Biochemist: The target is acylphosphatase: MSEEKRVKLVIFGIVQGVFYRTSAIKEAKMLTIVGWIKNRSDSSVECIAEGTRSNLEKFISWCKNGPPHAKVERIDVEWLEPTNEFTNFEIKYY

The starting nanobody is: QVQLVESGGGLVQAEGSLRLSCLVSGDISSSYLMGWYRQAPGKQREFVARINEYGYSSYADSVRGRFTISKDNSKKTLYLQMGSLQPEDTAVYYCRLNSYGPYWGQGTQVTVSS

A model of the two together, with the target as the first chain:
């Protein structure tokens, strides 16, 4: 069954300053995921992603490891209904 | 405004092929996500394939290996090449554009006879 979903991720660990966001953009592009990813002031990374459920599961699996110098300790995952508001996947600076 | 017009549907024998086209008219941004969805009678509309502005594509498991999505930016046209068609592929196929909100076409009927 093909289903489009939305997920909110909050990623904790050594995840800022290690190219996490730029690496996530590459993964999201290959999986045709749209949304955004940003650094939070508490040193976590926050992401909103929309795509097929199967591709979002692959994306979350990638996020658990991240790029080589990241150390992901925990990911909070919240599954949501898509809003279809996004056209690409980009870094959000605010 | 943006309009999407699907074409290329029809009746085909099982194991046959069809190519669907979706012509996009109106103002669209260069940053977009397009796709194909289908709806069989009595079923919910389901995802078939999508392609982004970078040319990456993804497919529903039921069509992977048999269908190929592509686009021609100069002609503003999205394509779905459907091969090895089976009766369960029978549906109305819809083009979708995710720029400025989701836009849908009116659909084109694909019927696969056994």
């Amino acid at each position: 069954m093909s289903e489009e979903k939305r997920v909110k991720l909050v990623i904790f660990g050594i995840v800022q300053g290690v190219f996490y966001r730029t690496s996530a953009i590459k993964e999201a592009k290959m999986l045709t995921i749209v949304g955004w990813i940003k650094n939070r002031s508490d040193s976590s990374v926050e992401c909103i992603a929309e795509g097929t459920r199967s591709n979002l599961e692959k994306f979350i699996s990638w996020c658990k490891n991240g790029p080589p110098h990241a150390k992901v300790e925990r990911i909070d995952v919240e599954w949501l209904e898509p809003t279809n508001e996004f056209t690409n996947f980009e870094i959000k600076y605010y | 405004q943006v309009q999407l017009v699907e074409s290329g549907g029809g009746l085909v024998q099982a194991e046959g092929s069809l190519r669907l086209s979706c012509l996009v008219s109106g103002d669209i941004s260069s940053s977009y996500l397009m796709g194909w969805y289908r709806q069989a009678p009595g079923k919910q509309r389901e995802f078939v394939a999508r392609i982004n502005e970078y040319g990456y594509s993804s497919y529903a498991d039921s069509v992977r290996g048999r269908f190929t999505i592509s686009k021609d930016n100069s002609k503003k046209t999205l394509y779905l090449q459907m091969g090895s068609l089976q009766p369960e592929d029978t549906a109305v196929y819809y083009c979708r554009l995710n720029s400025y909100g989701p836009y849908w076409g009116q659909g084109t009927q694909v019927t696969v006879s056994s």

Where does it sit?

Structural biologist: On a patch that includes the target's Glu4, Lys29 to Thr32, and a loop from Asn84 to Asn88. The nanobody's Tyr37 and Arg50 meet Glu4, its CDR2 lies against Lys29 to Thr32, and its CDR1 and CDR3 reach the loop. Numbering is sequential along each chain. Every structure and binding outcome here is computed, not measured.

Biochemist: Categorise Ser99 to Thr with Tyr100 to Arg: affinity-enhancing, reducing or neutral?

Structural biologist: Predicted to be enhancing, so this mutant becomes the incumbent, our best so far. Both CDR3 positions only graze the target's Thr87, before and after. Elsewhere, the nanobody's Ser31 gains a hydrogen bond to Thr87, and its Asn98 one to the target's Asn84 backbone, so the benefit may be indirect.

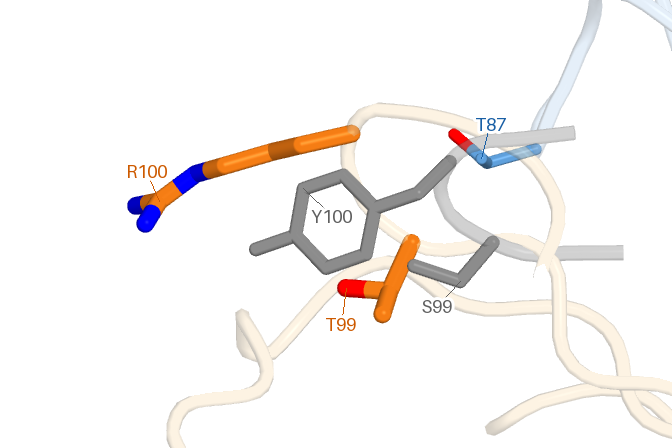
Ser99 to Thr and Tyr100 to Arg near Thr87, with old side chains gray, new ones orange and target residues blue. The close-ups each come from a single predicted structure, whose polar contacts are dashed; the text goes by what most predictions agree on, which may be fewer bonds.

Biochemist: How does Arg96 to His compare with the incumbent?

Structural biologist: It falls short in the prediction. In the incumbent this CDR3 arginine brushes the target's Asn84, while histidine makes no lasting contact. Reach or positive charge may matter here.

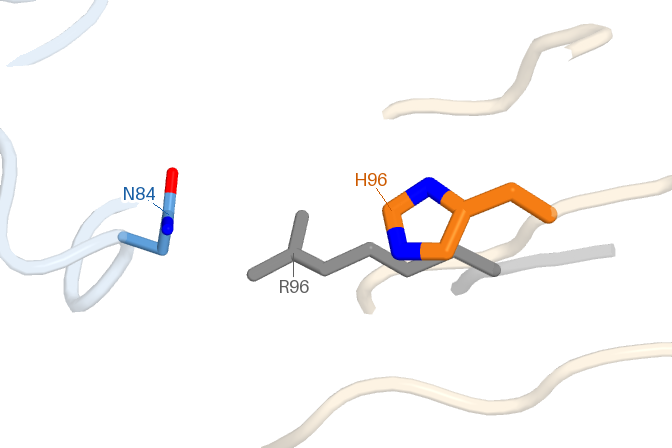
Arg96 to His beside the target's Asn84.

Biochemist: Does Ser31 to Trp with Tyr54 to Gln hurt binding?

Structural biologist: Yes, predicted binding suffers. Tryptophan in CDR1 loses serine's hydrogen bonds to the target's Thr87 and Asn88, and glutamine in CDR2 only skims the target's Lys29, where tyrosine packed. The nanobody's Phe47 and Asn98 lose contacts too. Either mutation could be responsible.

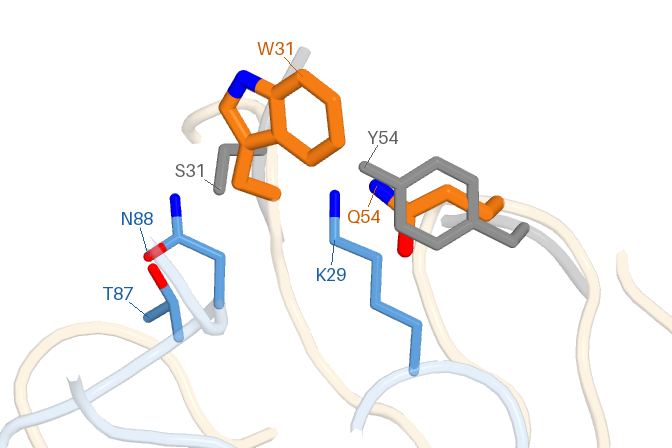
Ser31 to Trp and Tyr54 to Gln with the target's Lys29, Thr87 and Asn88.

Biochemist: How would you class Arg50 to Glu with Asn98 to Leu?

Structural biologist: Strongly affinity-reducing, as modelled, with no reliable docking. Arg50 in CDR2 forms a salt bridge with the target's Glu4, which glutamate would probably repel. Leucine's side chain also cannot reproduce Asn98's hydrogen bonds to the target backbone at Asn84 and Phe86.

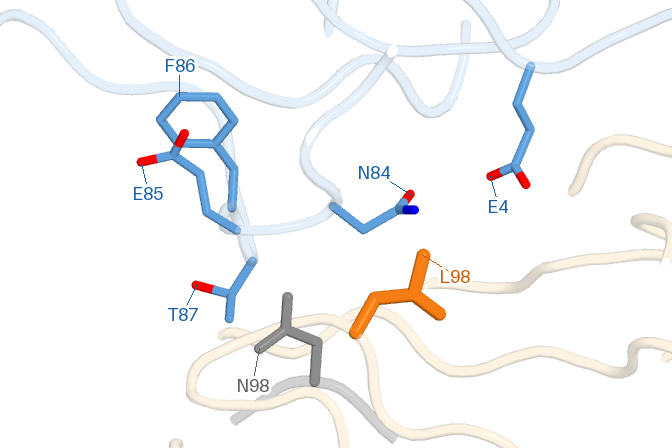
Asn98 to Leu, overlaid on the earlier pose, near the target's Glu4 and Asn84 to Thr87.

Biochemist: How does Ser57 to Thr with Ser58 to Asn measure up?

Structural biologist: Far below the incumbent in predicted affinity. In CDR2, position 57 grazes the target's Thr32 either way. Asn58 keeps serine's hydrogen bonds to the target's Thr32 and Asn55 and adds packing on Leu31. But the nanobody's Phe47 comes off the target's Glu4, and its Asn98 loses a backbone bond, so a larger residue may shift the fit.

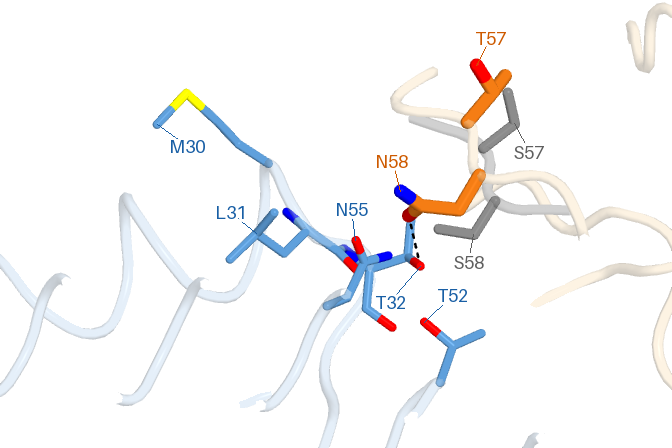
Ser57 to Thr and Ser58 to Asn by the target's Leu31, Thr32 and Asn55.

Biochemist: Before I order Ser31 to Arg with Tyr59 to Phe, does it harm binding?

Structural biologist: No, it is predicted to help, and both mutations carry forward. Arg31 trades serine's hydrogen bonds for packing on the target's Asn88. Phe59 in CDR2 just reaches the target's Glu3, where tyrosine had no stable contact. I cannot divide the credit.

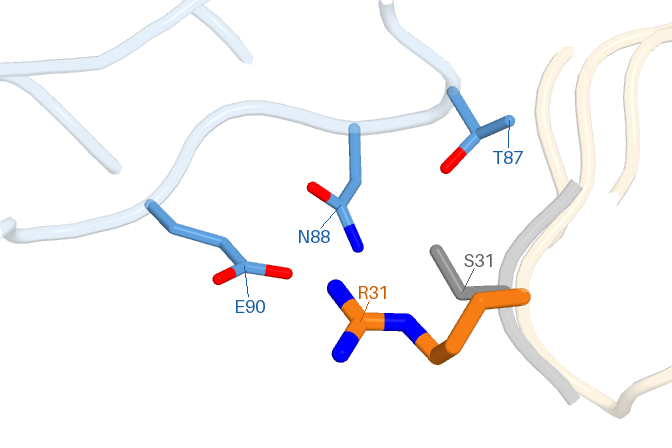
Ser31 to Arg with the target's Thr87, Asn88 and Glu90.

Biochemist: Which category fits Tyr32 to Phe with Tyr56 to Asp?

Structural biologist: A large predicted loss, without a trustworthy pose. Tyr32 in CDR1 hardly meets the target's Thr87, but Tyr56 in CDR2 packs against the target's Lys29 and Met30. Replacing that broad ring with a short, charged group is the likelier cause.

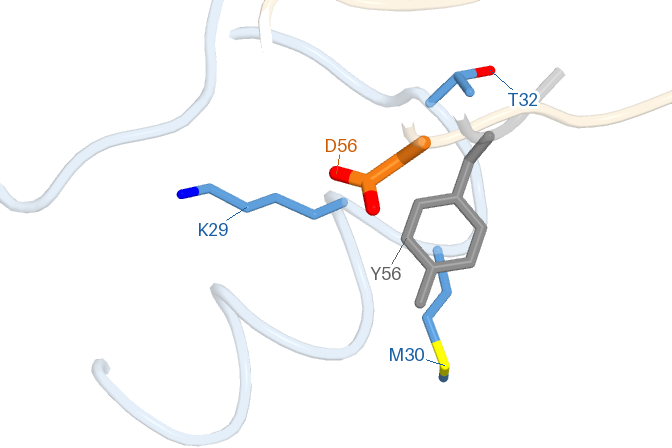
Tyr56 to Asp near the target's Lys29, Met30 and Thr32.

Biochemist: Where does Tyr54 to Phe with Ser58 to Ile stand against the incumbent?

Structural biologist: Far behind in the prediction, and its placement is uncertain. Phenylalanine retains the ring that lay on the target's Lys29. Isoleucine, though, is branched and lacks the hydroxyl for serine's hydrogen bonds to the target's Thr32, Asn55 and Leu31 backbone, so I suspect it more.

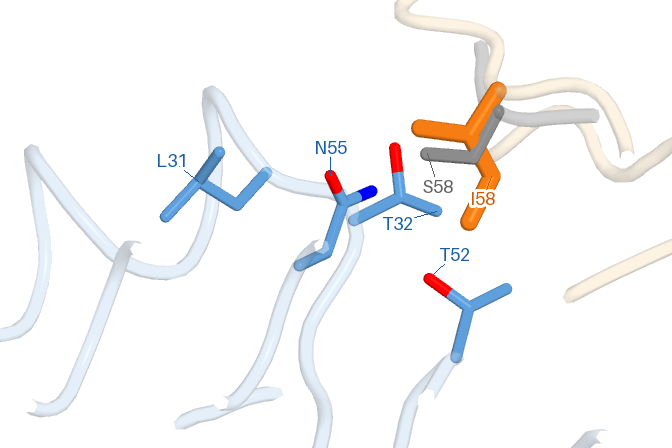
Ser58 to Ile among the target's Leu31, Thr32 and Asn55.

Biochemist: Would Arg50 to Ser with Tyr56 to Val cost affinity?

Structural biologist: Yes, a great deal is the prediction, and no convincing complex emerges. Serine cannot form a salt bridge to the target's Glu4, and valine offers little surface to its Lys29 and Met30. Either loss might suffice.

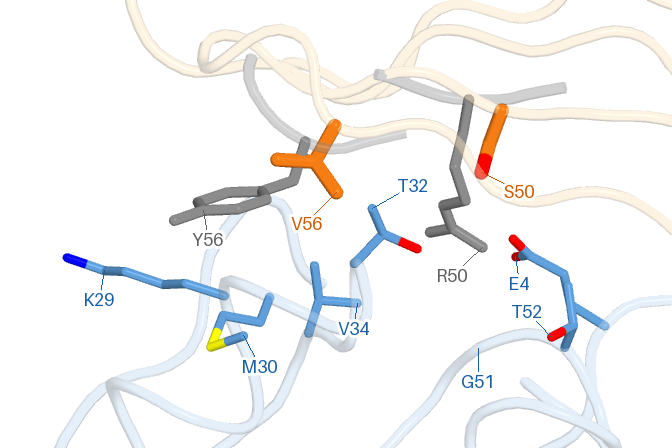
Arg50 to Ser and Tyr56 to Val facing the target's Glu4, Lys29, Met30 and Thr32.

Biochemist: Categorise Pro102 to Leu.

Structural biologist: Affinity-enhancing, as computed, making it the new incumbent. By this stage the CDR3 proline has no persistent contact, whereas leucine packs on the target's Asn84. Its longer side chain plausibly closes a gap.

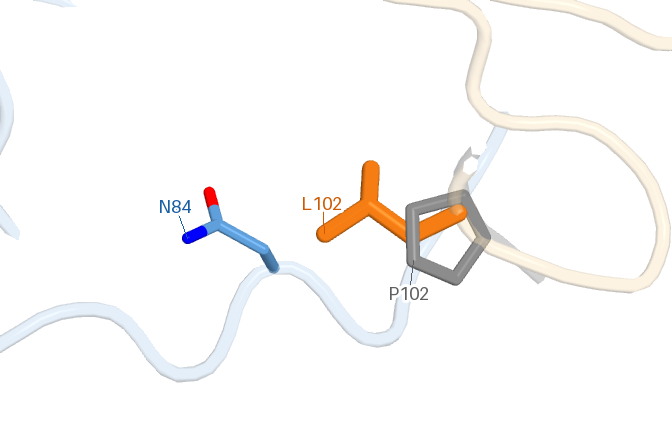
Pro102 to Leu beside the target's Asn84.

Biochemist: How does Tyr56 to Phe with Arg96 to Tyr compare?

Structural biologist: It is predicted to fall well short. Phe56 still packs on the target's Lys29 and Met30, but Tyr96 loses the hydrogen bond that arginine now makes to the target's Asn84. That points toward position 96, although the missing hydroxyl at 56 could contribute.

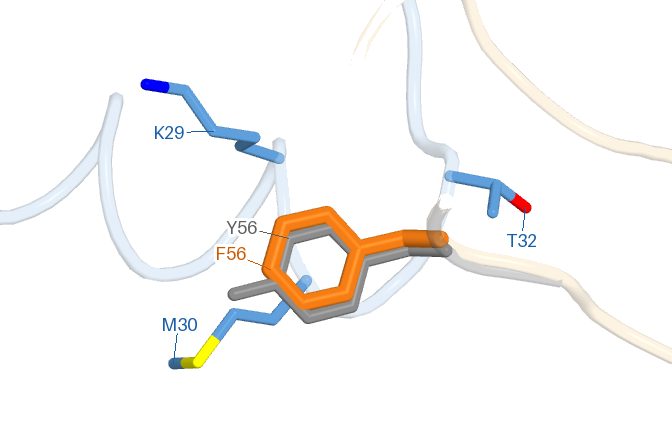
Tyr56 to Phe against the target's Lys29, Met30 and Thr32.

Biochemist: Does Arg31 to Thr weaken binding?

Structural biologist: Yes, severely, in the model. In this incumbent, Arg31 packs on the target's Asn88 and also forms a salt bridge with its Glu90. Threonine, short and uncharged, does neither, and the nanobody's Ser58 loses its packing on the target's Thr32. This lone mutation suggests the arginine matters in its own right.

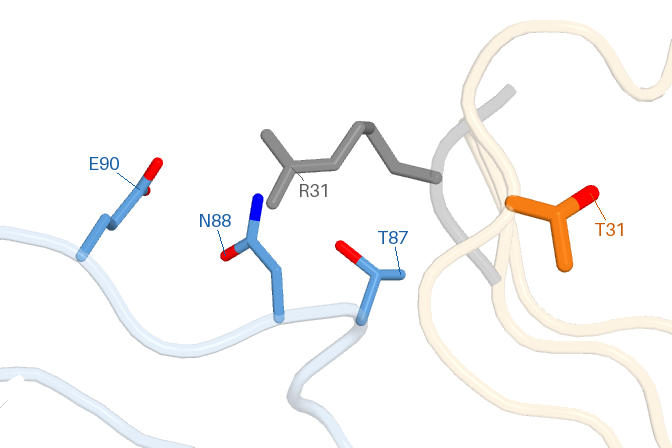
Arg31 to Thr with the target's Thr87, Asn88 and Glu90.

Biochemist: What class is Arg31 to Val with Ser58 to His?

Structural biologist: Sharply affinity-reducing, by prediction. Valine gives up both of arginine's contacts. His58 keeps the hydrogen bonds to the target's Thr32 and Asn55 and packs more widely, and the nanobody's Tyr32 gains contacts. Yet its Tyr56 leaves the target's Lys29, and its Asn98 loses a backbone bond. The additions apparently fail to compensate.

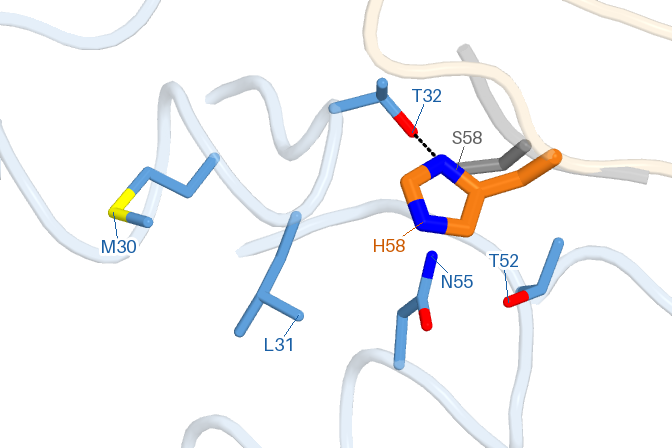
Ser58 to His by the target's Leu31, Thr32 and Asn55.

Biochemist: How does Arg100 to Asp fare against the incumbent?

Structural biologist: It matches it closely in predicted affinity, so arginine stays. Arginine only brushes the target's Thr87 and aspartate has no regular partner, which probably explains why reversing the charge matters so little.

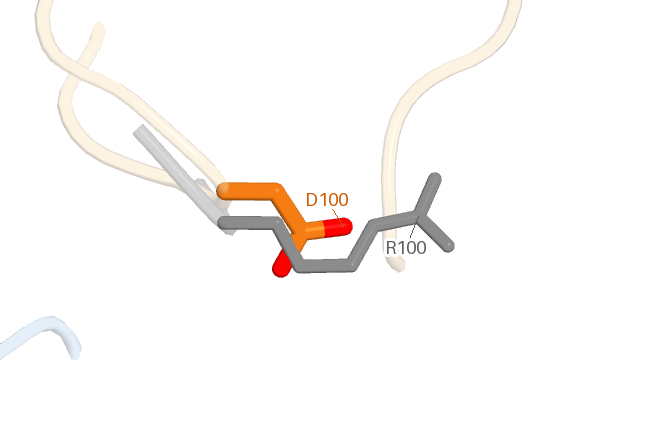
Arg100 to Asp, with no target residue close enough to draw.

Biochemist: Is Arg31 to Leu with Tyr32 to Phe harmful?

Structural biologist: Yes, modelled binding drops. Phe32 packs on the target's Thr87, which tyrosine only grazed, but leucine engages neither its Asn88 nor its Glu90. A hydrophobic chain seems a poor substitute for arginine here.

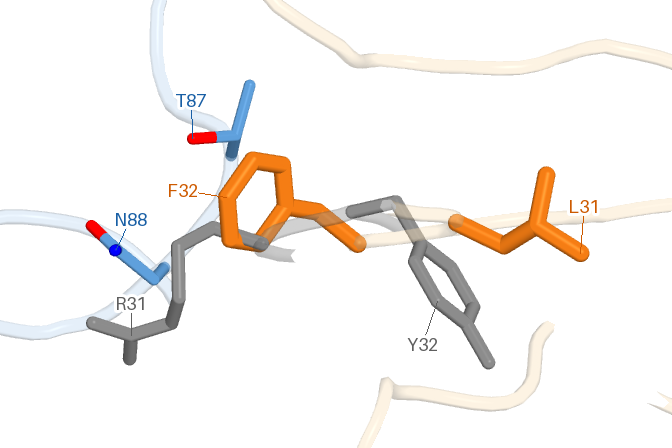
Arg31 to Leu and Tyr32 to Phe near the target's Thr87 and Asn88, with the old binder overlaid on the new pose.

Biochemist: Categorise Tyr54 to Glu with Arg96 to His.

Structural biologist: Heavily affinity-reducing, as predicted. Glu54 scarcely reaches the target's Lys29, where tyrosine packed, although the nanobody's Glu53 gains a salt bridge to it. His96 and the nanobody's Asn98 both lose their hydrogen bonds to the target's Asn84. Histidine was unfavorable alone, so glutamate's share is unclear.

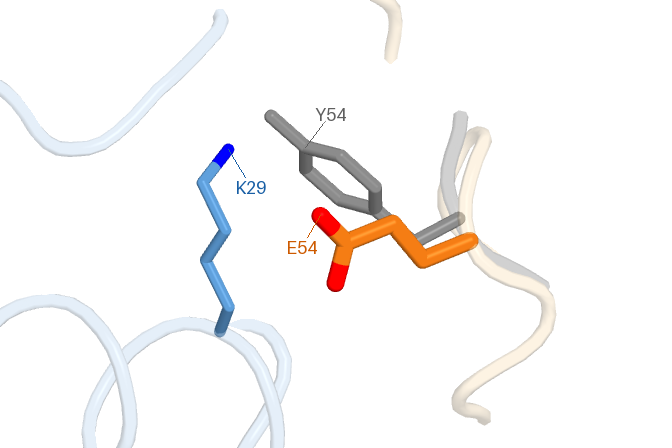
Tyr54 to Glu beside the target's Lys29.

Biochemist: Which design comes out best overall?

Structural biologist: The one carrying Ser31 to Arg, Tyr59 to Phe, Ser99 to Thr, Tyr100 to Arg and Pro102 to Leu. It is predicted to bind far better than the start, with a confidently modelled interface: QVQLVESGGGLVQAEGSLRLSCLVSGDISSRYLMGWYRQAPGKQREFVARINEYGYSSFADSVRGRFTISKDNSKKTLYLQMGSLQPEDTAVYYCRLNTRGLYWGQGTQVTVSS

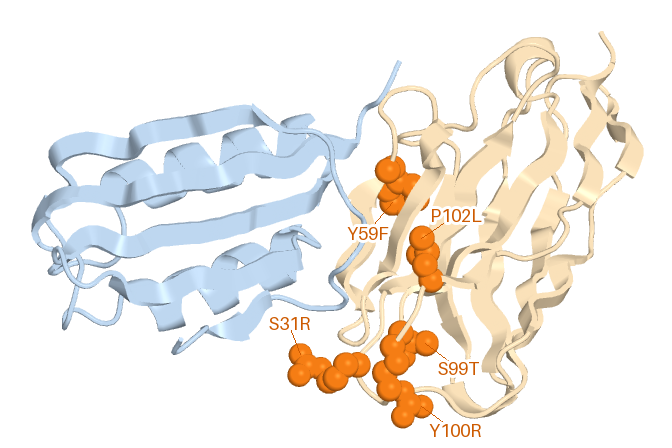
The final complex, with the target pale blue, the binder pale orange and side chains that differ from the start as orange spheres.

Biochemist: So what does this target want from a binder?

Structural biologist: The predictions favor long, positive side chains facing its acidic residues: Arg31 for the target's Glu90, and Arg50 for its Glu4, flanked by framework Tyr37 and Phe47. The target's loop suits Arg96 and Asn98 as hydrogen-bonding partners, with Leu102 packing on its Asn84. Around the target's Lys29 and Met30, they favor keeping the Tyr54 and Tyr56 rings, with small, polar Ser58 against its Thr32 and Asn55. The support for 50, 54, 56, 58 and 98 comes only from paired mutations, and 37 and 47 are never varied.

Position 100 tolerates either charge. The predictions argue against short or hydrophobic replacements for Arg31, rings at 96, extra bulk at 58, and acidic or small residues at 50 and 56.